The starting design was an antibody Fv that sat across the strands and adjoining loops of a C-type lysozyme inhibitor domain-containing protein from an unclassified Halobacteriovorax. All structures and all shifts in binding described here were computed, and none was checked by experiment.

Target sequence: MKLVKLFIISLITSFAFANSTNISCQGEGYSFSVHENKAVIKTLESTYDVSVKQSGANYTGVLKAEGYLGFRFILKGKEGELKLVGPKSVTKKMKCSIIK

Starting design: VH: QVQLVQSGAEVKKPGSSVKVSCKASGGTSDLSTTSWVRQAPGQGLEYLGWIGTVNDVTKYNEKFKGRVTITADKSTSTAYMELSSLRSEDTAVYYCAREEFDVFSDGDGMEYWGQGTMVTVSS VL: DVVMTQSPLSLPVTLGQPASISCRSSQSLLDDQGNNYLYWFQQRPGQSPRRLIYKASNRASGVPDRFSGSGSGTDFTLKISRVEAEDVGVYYCMQGFQSPYTFGQGTKLEIK

This is the structural model for those sequences.
């Protein structure tokens, strides 16, 4: 359903609402969790608290980490895919719990 | 398309430093890298390092052990490479190259190169 | 560092004939997603390098279809199906798998 509340700070889109979906995912030694407009990315070595933008099933943002520029997470049901974007990108498949 | 314009040729004495600029114009992405590559006369290509323009993350070729510094100024769309403690073997054409990324597609990235900057180190 | 070895280093070719350049890496350039981080560049006389092929087999925008890349792992090939006068220059392979990125020695293509 397209959302029509563009007049609210969170704005209405044809996709999922901003800050409306909470996700906790783990897989291949990494984790990705989202609460509102913030995400936590855990790698084998480090934890990153980042801002996240949501557009439909896509969660994106900037990542200040060695070798990377940004991230993309795609939610597919109870599964997802985290990509750390850079000259040599890394992709991790995950299993997710969705919390309203 | 992206154009990369580099600063002009330089003649330097051993022991000094040089700073080469690389200004990008055109359809630049927020997610990009600027890399630096040099080519000594009659020789092949040698990678120096790169900088991520949105996050200022750098990665250097360890061969240069702190002699190279790569920076970026987002407000002018310009990247810089500074090489210190110059030696005669640093005489080369220095190129910048840019790769742009898109988080929604894996993007095959269009790689753009500057025209090169000749740096001559002579006694 | 990953060593990139090209052959031949000198390649005289008759106009209209095919050309083939080999590039071998000292370790695999294939990641767990099936990408080969191998790139081909052309440097025409007096010009900056230009990317021809990315990730082993993908032709860059604006590159003629007579250029093709193939190979996986450690062995890669650049082919030109019919050499034209404008193809004169030096061709480099580069690995982007592991820092520092490294280039092959170059293959000088000349018209004989």
């Amino acid at each position: 359903m397209k959302l029509v509340k563009l007049f609210i700070i969170s704005l209405i889109t044809s996709f999922a609402f901003a800050n409306s979906t909470n996700i906790s995912c783990q897989g291949e030694g990494y984790s990705f969790s989202v609460h509102e407009n913030k995400a936590v990315i855990k790698t084998l070595e480090s934890t990153y608290d980042v801002s996240v933008k949501q557009s439909g099933a896509n969660y994106t943002g900037v990542l200040k980490a060695e070798g990377y520029l940004g991230f993309r997470f795609i939610l597919k049901g109870k599964e997802g895919e985290l990509k750390l974007v850079g000259p040599k990108s890394v992709t991790k498949k995950m299993k997710c719990s969705i919390i309203k | 398309q992206v154009q990369l314009v580099q600063s002009g040729a330089e003649v330097k004495k051993p022991g000094s430093s040089v700073k080469v600029s690389c200004k990008a114009s055109g359809g630049t992405s927020d997610l990009s890298t600027t890399s630096w590559v040099r080519q000594a006369p009659g020789q092949g290509l040698e990678y120096l390092g790169w900088i991520g323009t949105v996050n200022d993350v750098t990665k250097y070729n360890e061969k240069f052990k702190g002699r190279v510094t790569i920076t970026a100024d987002k407000s002018t769309s310009t990247a810089y490479m500074e090489l210190s403690s110059l030696r005669s073997e640093d005489t080369a054409v220095y190129y910048c190259a840019r790769e742009e990324f898109d988080v929604f597609s894996d993007g095959d990235g269009m790689e753009y190169w500057g025209q090169g900057t000749m740096v001559t180190v002579s006694s | 560092d990953v060593v990139m070895t090209q052959s031949p280093l000198s390649l005289p070719v008759t106009l209209g004939q095919p050309a083939s350049i080999s590039c071998r890496s000292s370790q695999s350039l294939l990641d767990d997603q099936g990408n080969n981080y191998l790139y081909w560049f052309q440097q025409r006389p007096g010009q900056s390098p230009r990317r021809l092929i990315y990730k082993a087999s993908n032709r860059a925008s604006g590159v003629p279809d007579r250029f093709s890349g193939s190979g996986s792992g450690t062995d890669f090939t650049l082919k030109i199906s019919r050499v034209e006068a404008e193809d004169v220059g030096v061709y480099y392979c580069m690995q982007g798998f592991q820092s520092p990125y490294t280039f092959g020695q170059g293959t000088k293509l000349e018209i004989k």

Numbering runs sequentially along each chain, not by an antibody scheme. Binder residues are marked heavy or light, and unmarked residues belong to the target.

Heavy L31, T33 and F101 gathered around target L69. In CDR-H2, heavy N55 hydrogen-bonded to the backbone of L63 and Y68, and heavy K59 formed a salt bridge with E66. In CDR-H3, the backbone of heavy V103 and F104 bonded to R72, while heavy D106 paired with K83. Light Y37 and F97 rested against K88, and light Q33 against T91.

Round 1 tried light F97I in CDR-L3 and ranked about level with the start, which was kept. Isoleucine lay against K88 as phenylalanine had, suggesting that this contact did not require an aromatic ring.

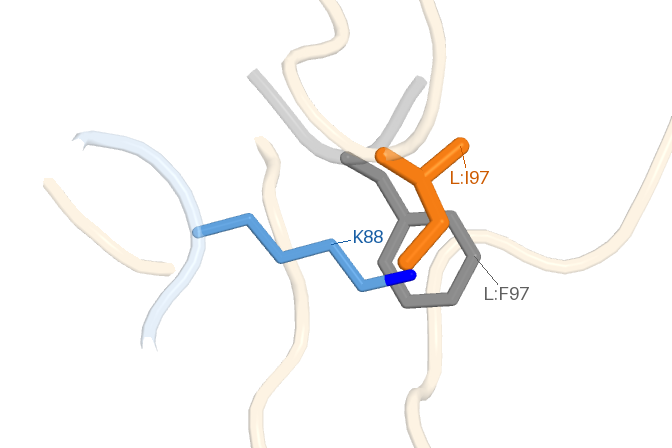
Light F97I beside target K88, with the old side chain in gray, the new one in orange and the target in blue. Only one of the repeated predictions is pictured each time, with dashes for its possible hydrogen bonds; some don't hold up in repeat predictions, and the text doesn't count them.

Round 2 combined heavy S32A and V54I with light Q33D and F97I, and the ranking hardly moved. Heavy A32 grazed L69 and heavy I54 met V62, like their predecessors. Light D33 left T91 and only skimmed S89, and light I97 had little contact with K88. A new salt bridge from light D31 to K88 may have offset those losses. The start remained the best design so far.

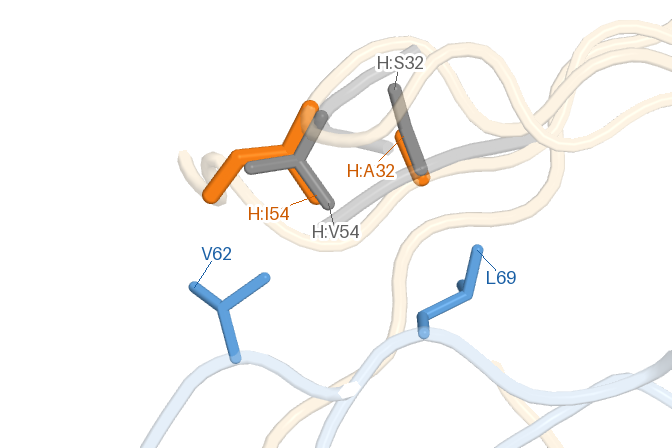
Heavy V54I and S32A with target V62 and L69.

In round 3, heavy N55V, V57Y, F101V and V103S ranked far lower and were dropped. The variant could not be placed reliably, leaving only the old contacts as evidence. A valine side chain cannot reproduce the hydrogen bonds of heavy N55, and it offers less surface than heavy F101 had spread over L69, V85, G86 and P87. Either loss could have mattered, as could the other substitutions.

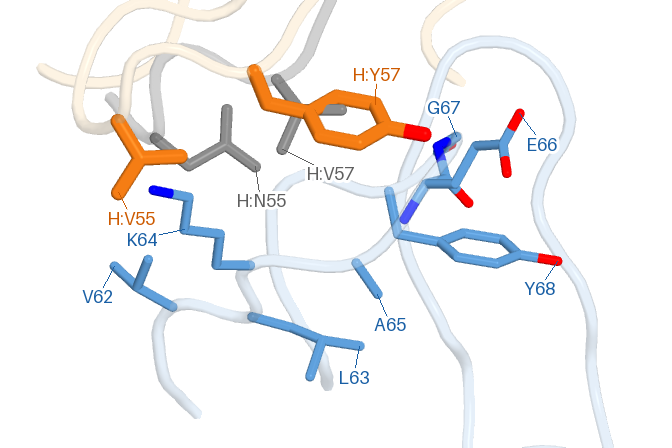
Heavy N55V and V57Y laid onto the earlier pose, beside target V62 through Y68.

Round 4 introduced heavy S32A and V103M, ranked higher and became the best design so far. Heavy A32, in CDR-H1, still only brushed L69. Heavy M103 kept the T60 contact and the backbone bond to R72, while trading V85 for G61. A flexible methionine may have fitted this strand surface well, but the gain belonged to the pair.

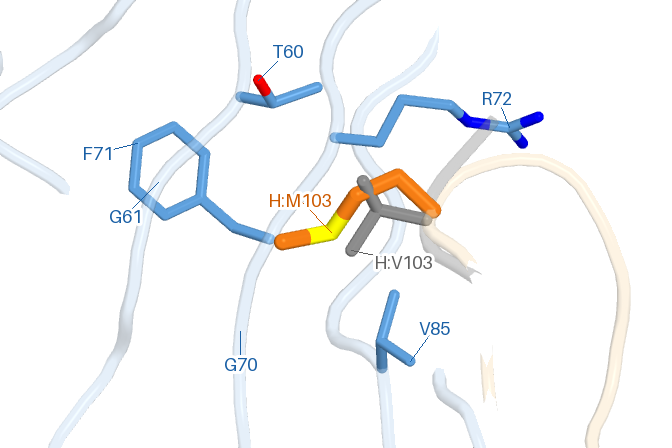
Heavy V103M among target T60, G61, R72 and V85.

Round 5 made heavy N55W and M103T with light D32Q and Y37W, and was far inferior by the score. No dependable pose emerged, and the set was discarded. Tryptophan may have been too bulky where heavy N55 had bonded to the target backbone, or where light Y37 had met K88. Threonine also shortened the side chain that had reached G61.

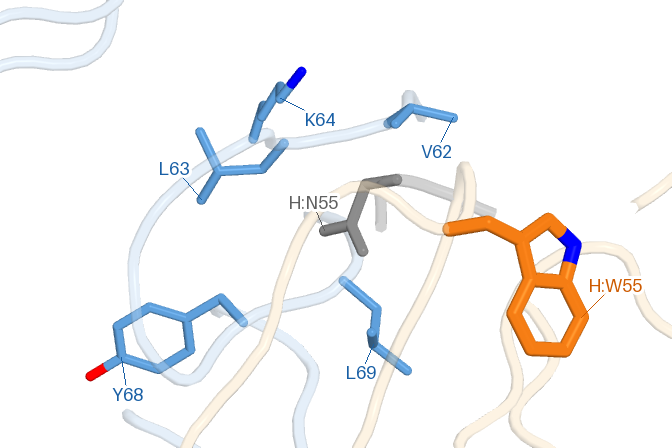
Heavy N55W laid onto the earlier pose, near target L63, K64, Y68 and L69.

Heavy A32L and E99W, in round 6, left the ranking essentially unchanged and were not kept. Leucine still only grazed L69, and tryptophan found no lasting contact where heavy E99 had brushed P87. Elsewhere, new packing against L69, R72 and T60 may have balanced lost contacts with V85 and G61 and the loss of the K83 salt bridge.

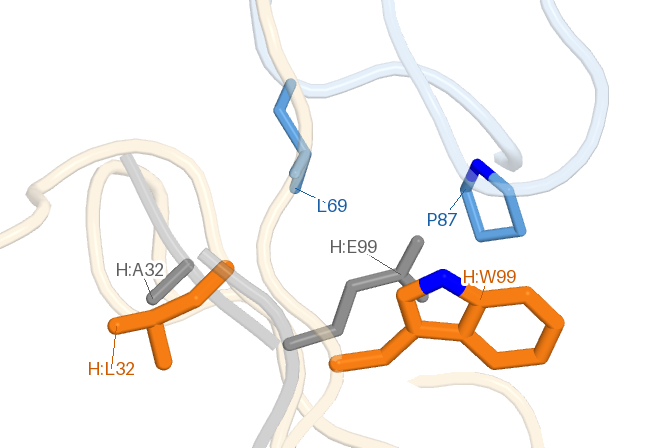
Heavy A32L and E99W with target L69 and P87.

Round 7 paired heavy K59F with light Y101E and ranked far worse, so neither was retained. The variant's position was uncertain, but phenylalanine could not have kept the salt bridge from heavy K59 to E66. Glutamate also put a charge where light Y101 had skimmed the nonpolar P87. The two possible costs were not separated.

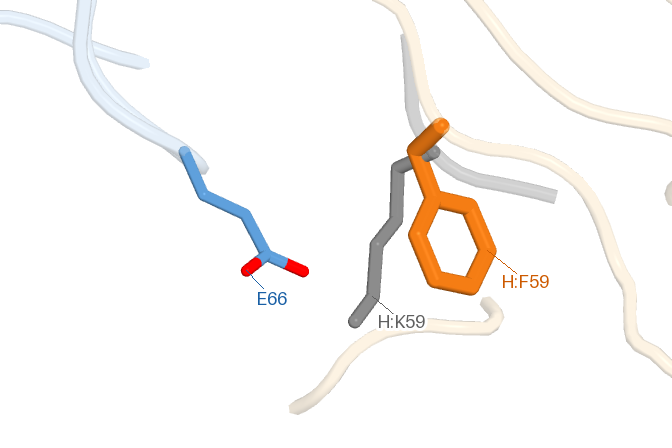
Heavy K59F beside target E66.

Round 8 returned to light F97I, now alongside the substitutions from round 4, and roughly tied with the best design so far. Either side chain again lay against K88, probably because both offer a nonpolar surface to the hydrocarbon part of lysine. Phenylalanine stayed.

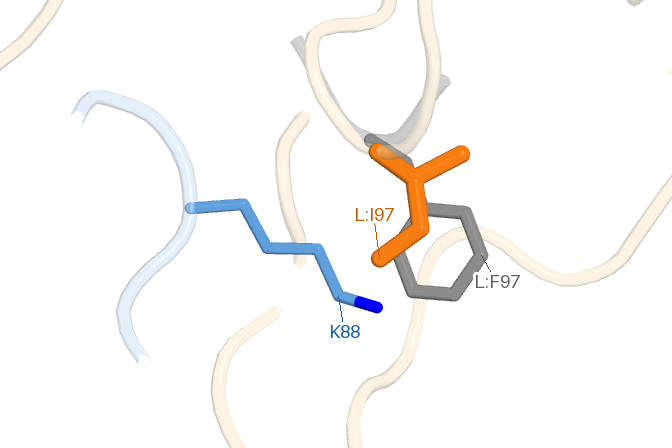
Light F97I next to target K88.

In round 9, heavy A32G and light Q98N ranked lower and were set aside. Heavy G32 remained at the fringe of L69, light N98 brushed K88, and light F97 gained a backbone hydrogen bond to that lysine. However, heavy T33 lost P87 and heavy F101 lost V85. Glycine may have loosened CDR-H1, although its effect was not isolated.

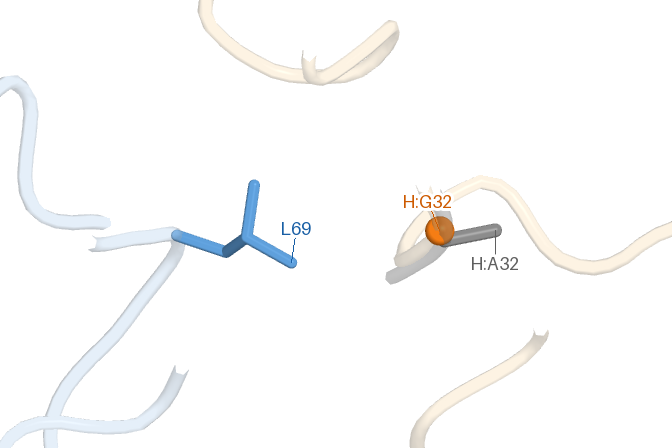
Heavy A32G near target L69.

Round 10 tested heavy N55M and F104I, which ranked far lower and were rejected. There was no trustworthy model of the complex. Methionine lacks the amide suited to bonding with the backbone of L63 and Y68, and isoleucine lacks the flat ring that heavy F104 had laid against N58 and R72, so both were plausible causes.

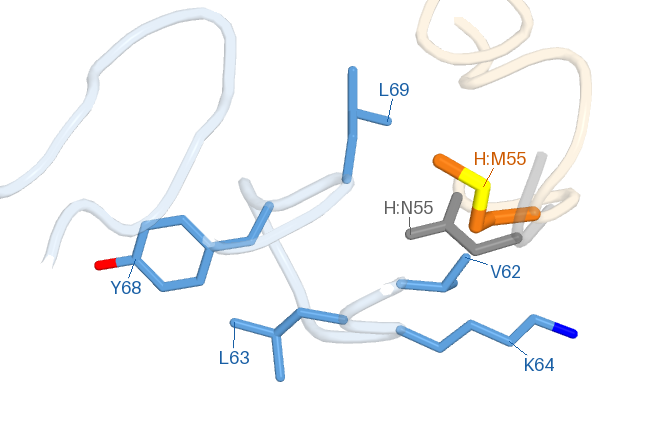
Heavy N55M with target L63, K64, Y68 and L69.

The reversion heavy M103V, in round 11, made no clear difference to the ranking. Valine packed against T60, R72 and V85, without the G61 contact or the backbone bond to R72. Methionine was kept, but the site seemed to accept either hydrophobic residue, which argued against crediting methionine alone for round 4.

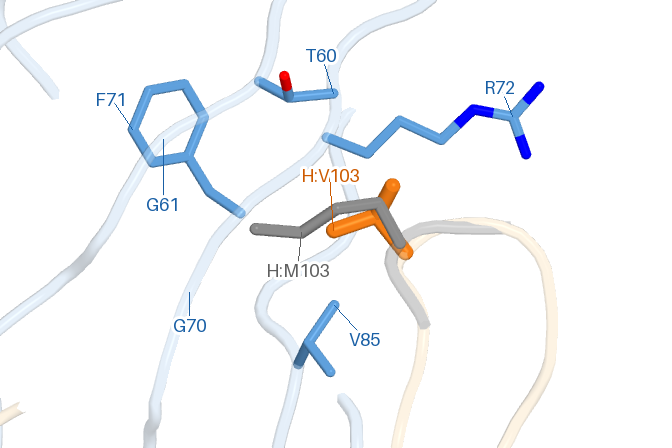
Heavy M103V among target T60, G61, R72 and V85.

Round 12, with heavy V54L and N55D, was far inferior by the score and was not pursued. The variant had no reliable placement. Aspartate is about the size of asparagine, but it is charged and cannot donate hydrogen bonds to backbone carbonyls, which may have made it a poor partner for L63 and Y68. Leucine could also have disturbed the fit of heavy position 54 against V62.

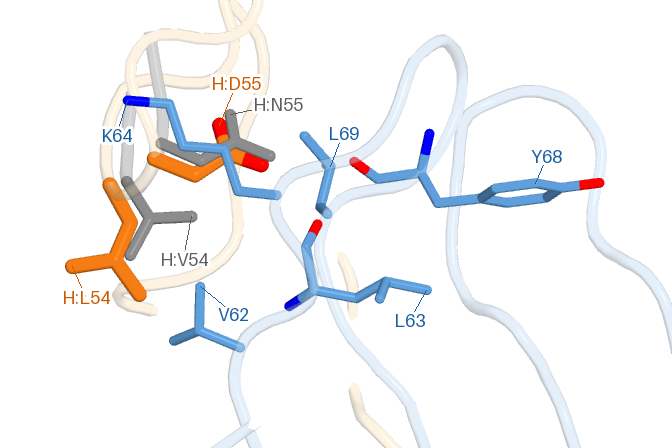
Heavy N55D and V54L near target V62, L63, Y68 and L69.

Round 13 brought heavy D56G and light Q33E, which ranked better and were carried forward. Heavy position 56, in CDR-H2, had no stable contact before or after. Light E33, in CDR-L1, stayed against T91 and added a hydrogen bond to its backbone, while heavy M103 lost G61. A carboxylate is a good hydrogen-bond acceptor and may have helped, though glycine could also have eased the shape of its own loop.

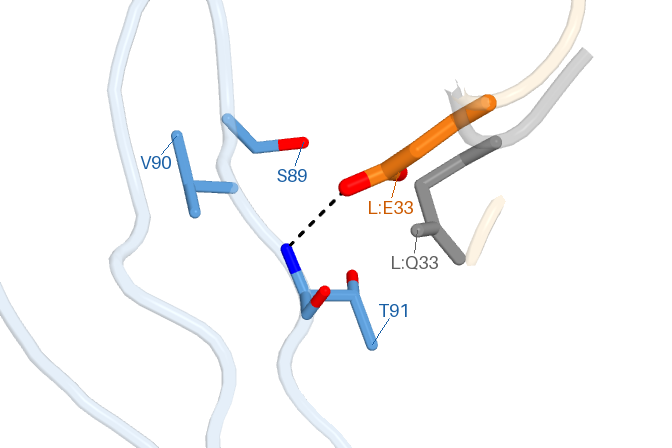
Light Q33E alongside target S89, V90 and T91.

Heavy M110K, alone in round 14, was superior by the score and joined the best design so far. Neither residue held a contact with the target from this position at the base of CDR-H3. Heavy W50 lost G67, heavy N55 lost L69, and heavy F104 lost a backbone bond to R72. These contacts did not explain the gain.

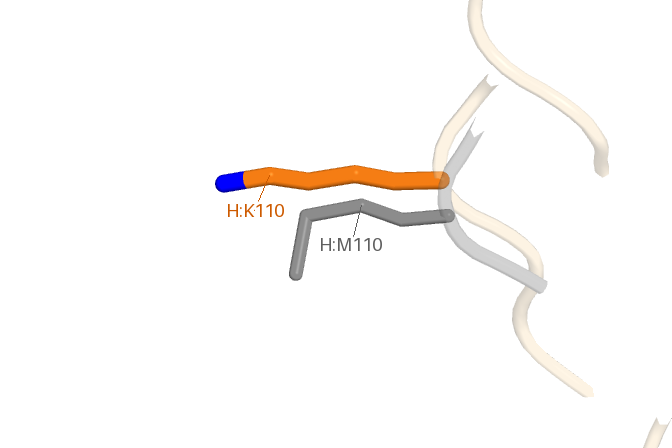
Heavy M110K, with no target residue near enough to draw.

Round 15 combined heavy T34N, V54I, D102W and G107D and ranked higher, so all were adopted. Heavy I54 packed against V62 and L69, where valine by then had no persistent contact. Heavy W102 made a backbone hydrogen bond to K83, whereas aspartate had only brushed V85. Heavy positions 34 and 107 stayed out of regular contact.

Light E33 also exchanged its T91 bond for packing and a hydrogen bond with Y30. Against these gains, heavy D106 lost its K83 salt bridge and light D32 approached the like-charged E45. Fuller hydrophobic packing may have contributed, but heavy V54I had also been part of the neutral round 2.

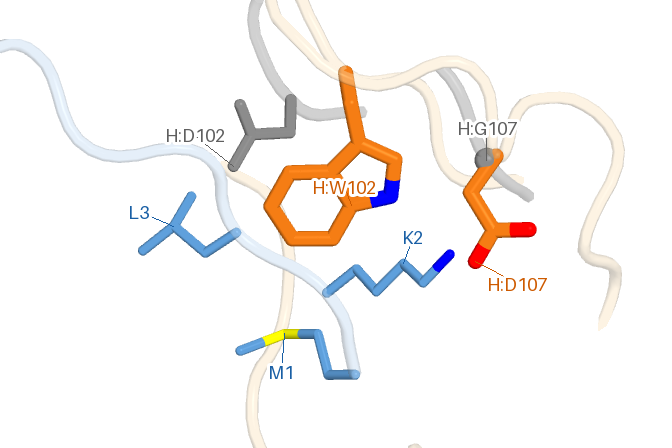
Heavy D102W and G107D with target M1, K2 and L3.

In round 16, heavy G52Y ranked about the same and was not adopted. Glycine had scarcely reached L69, while tyrosine packed against E66 and L69 and bonded to the backbone of G67. Heavy T33 and K59 lost their packing on L69 and E66 respectively, so the ring appeared mostly to take over contacts from other residues.

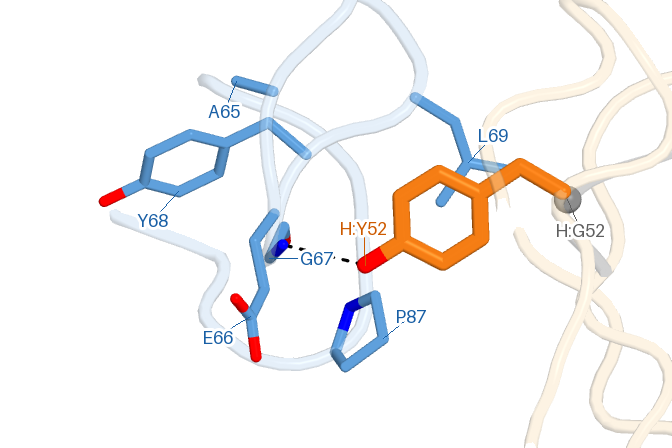
Heavy G52Y beside target E66, G67, L69 and P87.

Round 17 tried heavy A32S, N34V and M103V with light E33Q, ranked worse and was discarded. Heavy positions 32 and 34 remained peripheral. Heavy V103 kept R72 but exchanged T60 and F71 for V85. Light Q33 bonded to the T91 backbone, giving up the Y30 contacts and a salt bridge that glutamate had made with K92. Heavy I54 also lost L69, and heavy W102 its K83 bond. These losses apparently outweighed gains that included the restored salt bridge from heavy D106 to K83.

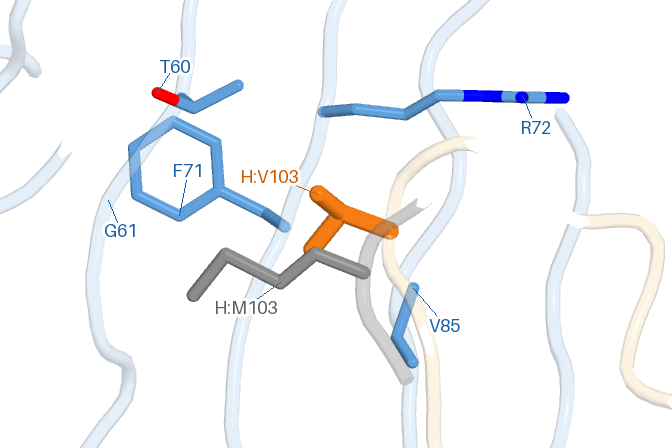
Heavy M103V with target T60, F71, R72 and V85.

The best design overall came from round 15 and ranked far higher than the start, with a confidently predicted interface. It carried heavy S32A, T34N, V54I, D56G, D102W, V103M, G107D and M110K, together with light Q33E.

Final design: VH: QVQLVQSGAEVKKPGSSVKVSCKASGGTSDLATNSWVRQAPGQGLEYLGWIGTINGVTKYNEKFKGRVTITADKSTSTAYMELSSLRSEDTAVYYCAREEFWMFSDDDGKEYWGQGTMVTVSS VL: DVVMTQSPLSLPVTLGQPASISCRSSQSLLDDEGNNYLYWFQQRPGQSPRRLIYKASNRASGVPDRFSGSGSGTDFTLKISRVEAEDVGVYYCMQGFQSPYTFGQGTKLEIK

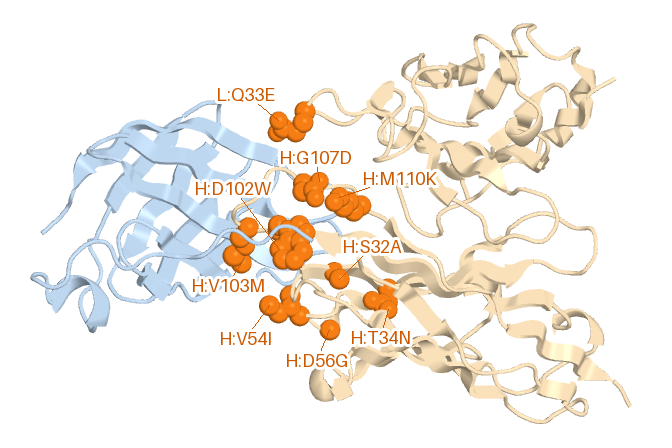
The final complex, with the target in pale blue, the binder in pale orange and side chains that differ from the start as orange spheres.

For this target, the predictions favored a largely nonpolar cluster around L69, supplied by heavy L31, T33, I54 and F101. They also favored hydrophobic side chains at heavy 103 and 104 over T60 and R72, with the CDR-H3 backbone bonding to R72 and K83. Around that core, the preferred design placed an amide at heavy 55 against the L63 backbone, a positive charge at heavy 59 facing E66, and a glutamate at light 33 reaching Y30 and K92. Light 97 accepted phenylalanine or isoleucine beside K88, and lysine at heavy 110 improved predicted binding without a steady contact of its own.

The predictions argued most consistently against replacing heavy N55, since every variant that did so ranked far lower, though each carried other substitutions too. Removing the heavy K59 charge while adding an acid at light 101 was similarly disfavored, and extra bulk at heavy 52, or at heavy 32 and 99 together, brought no predicted benefit.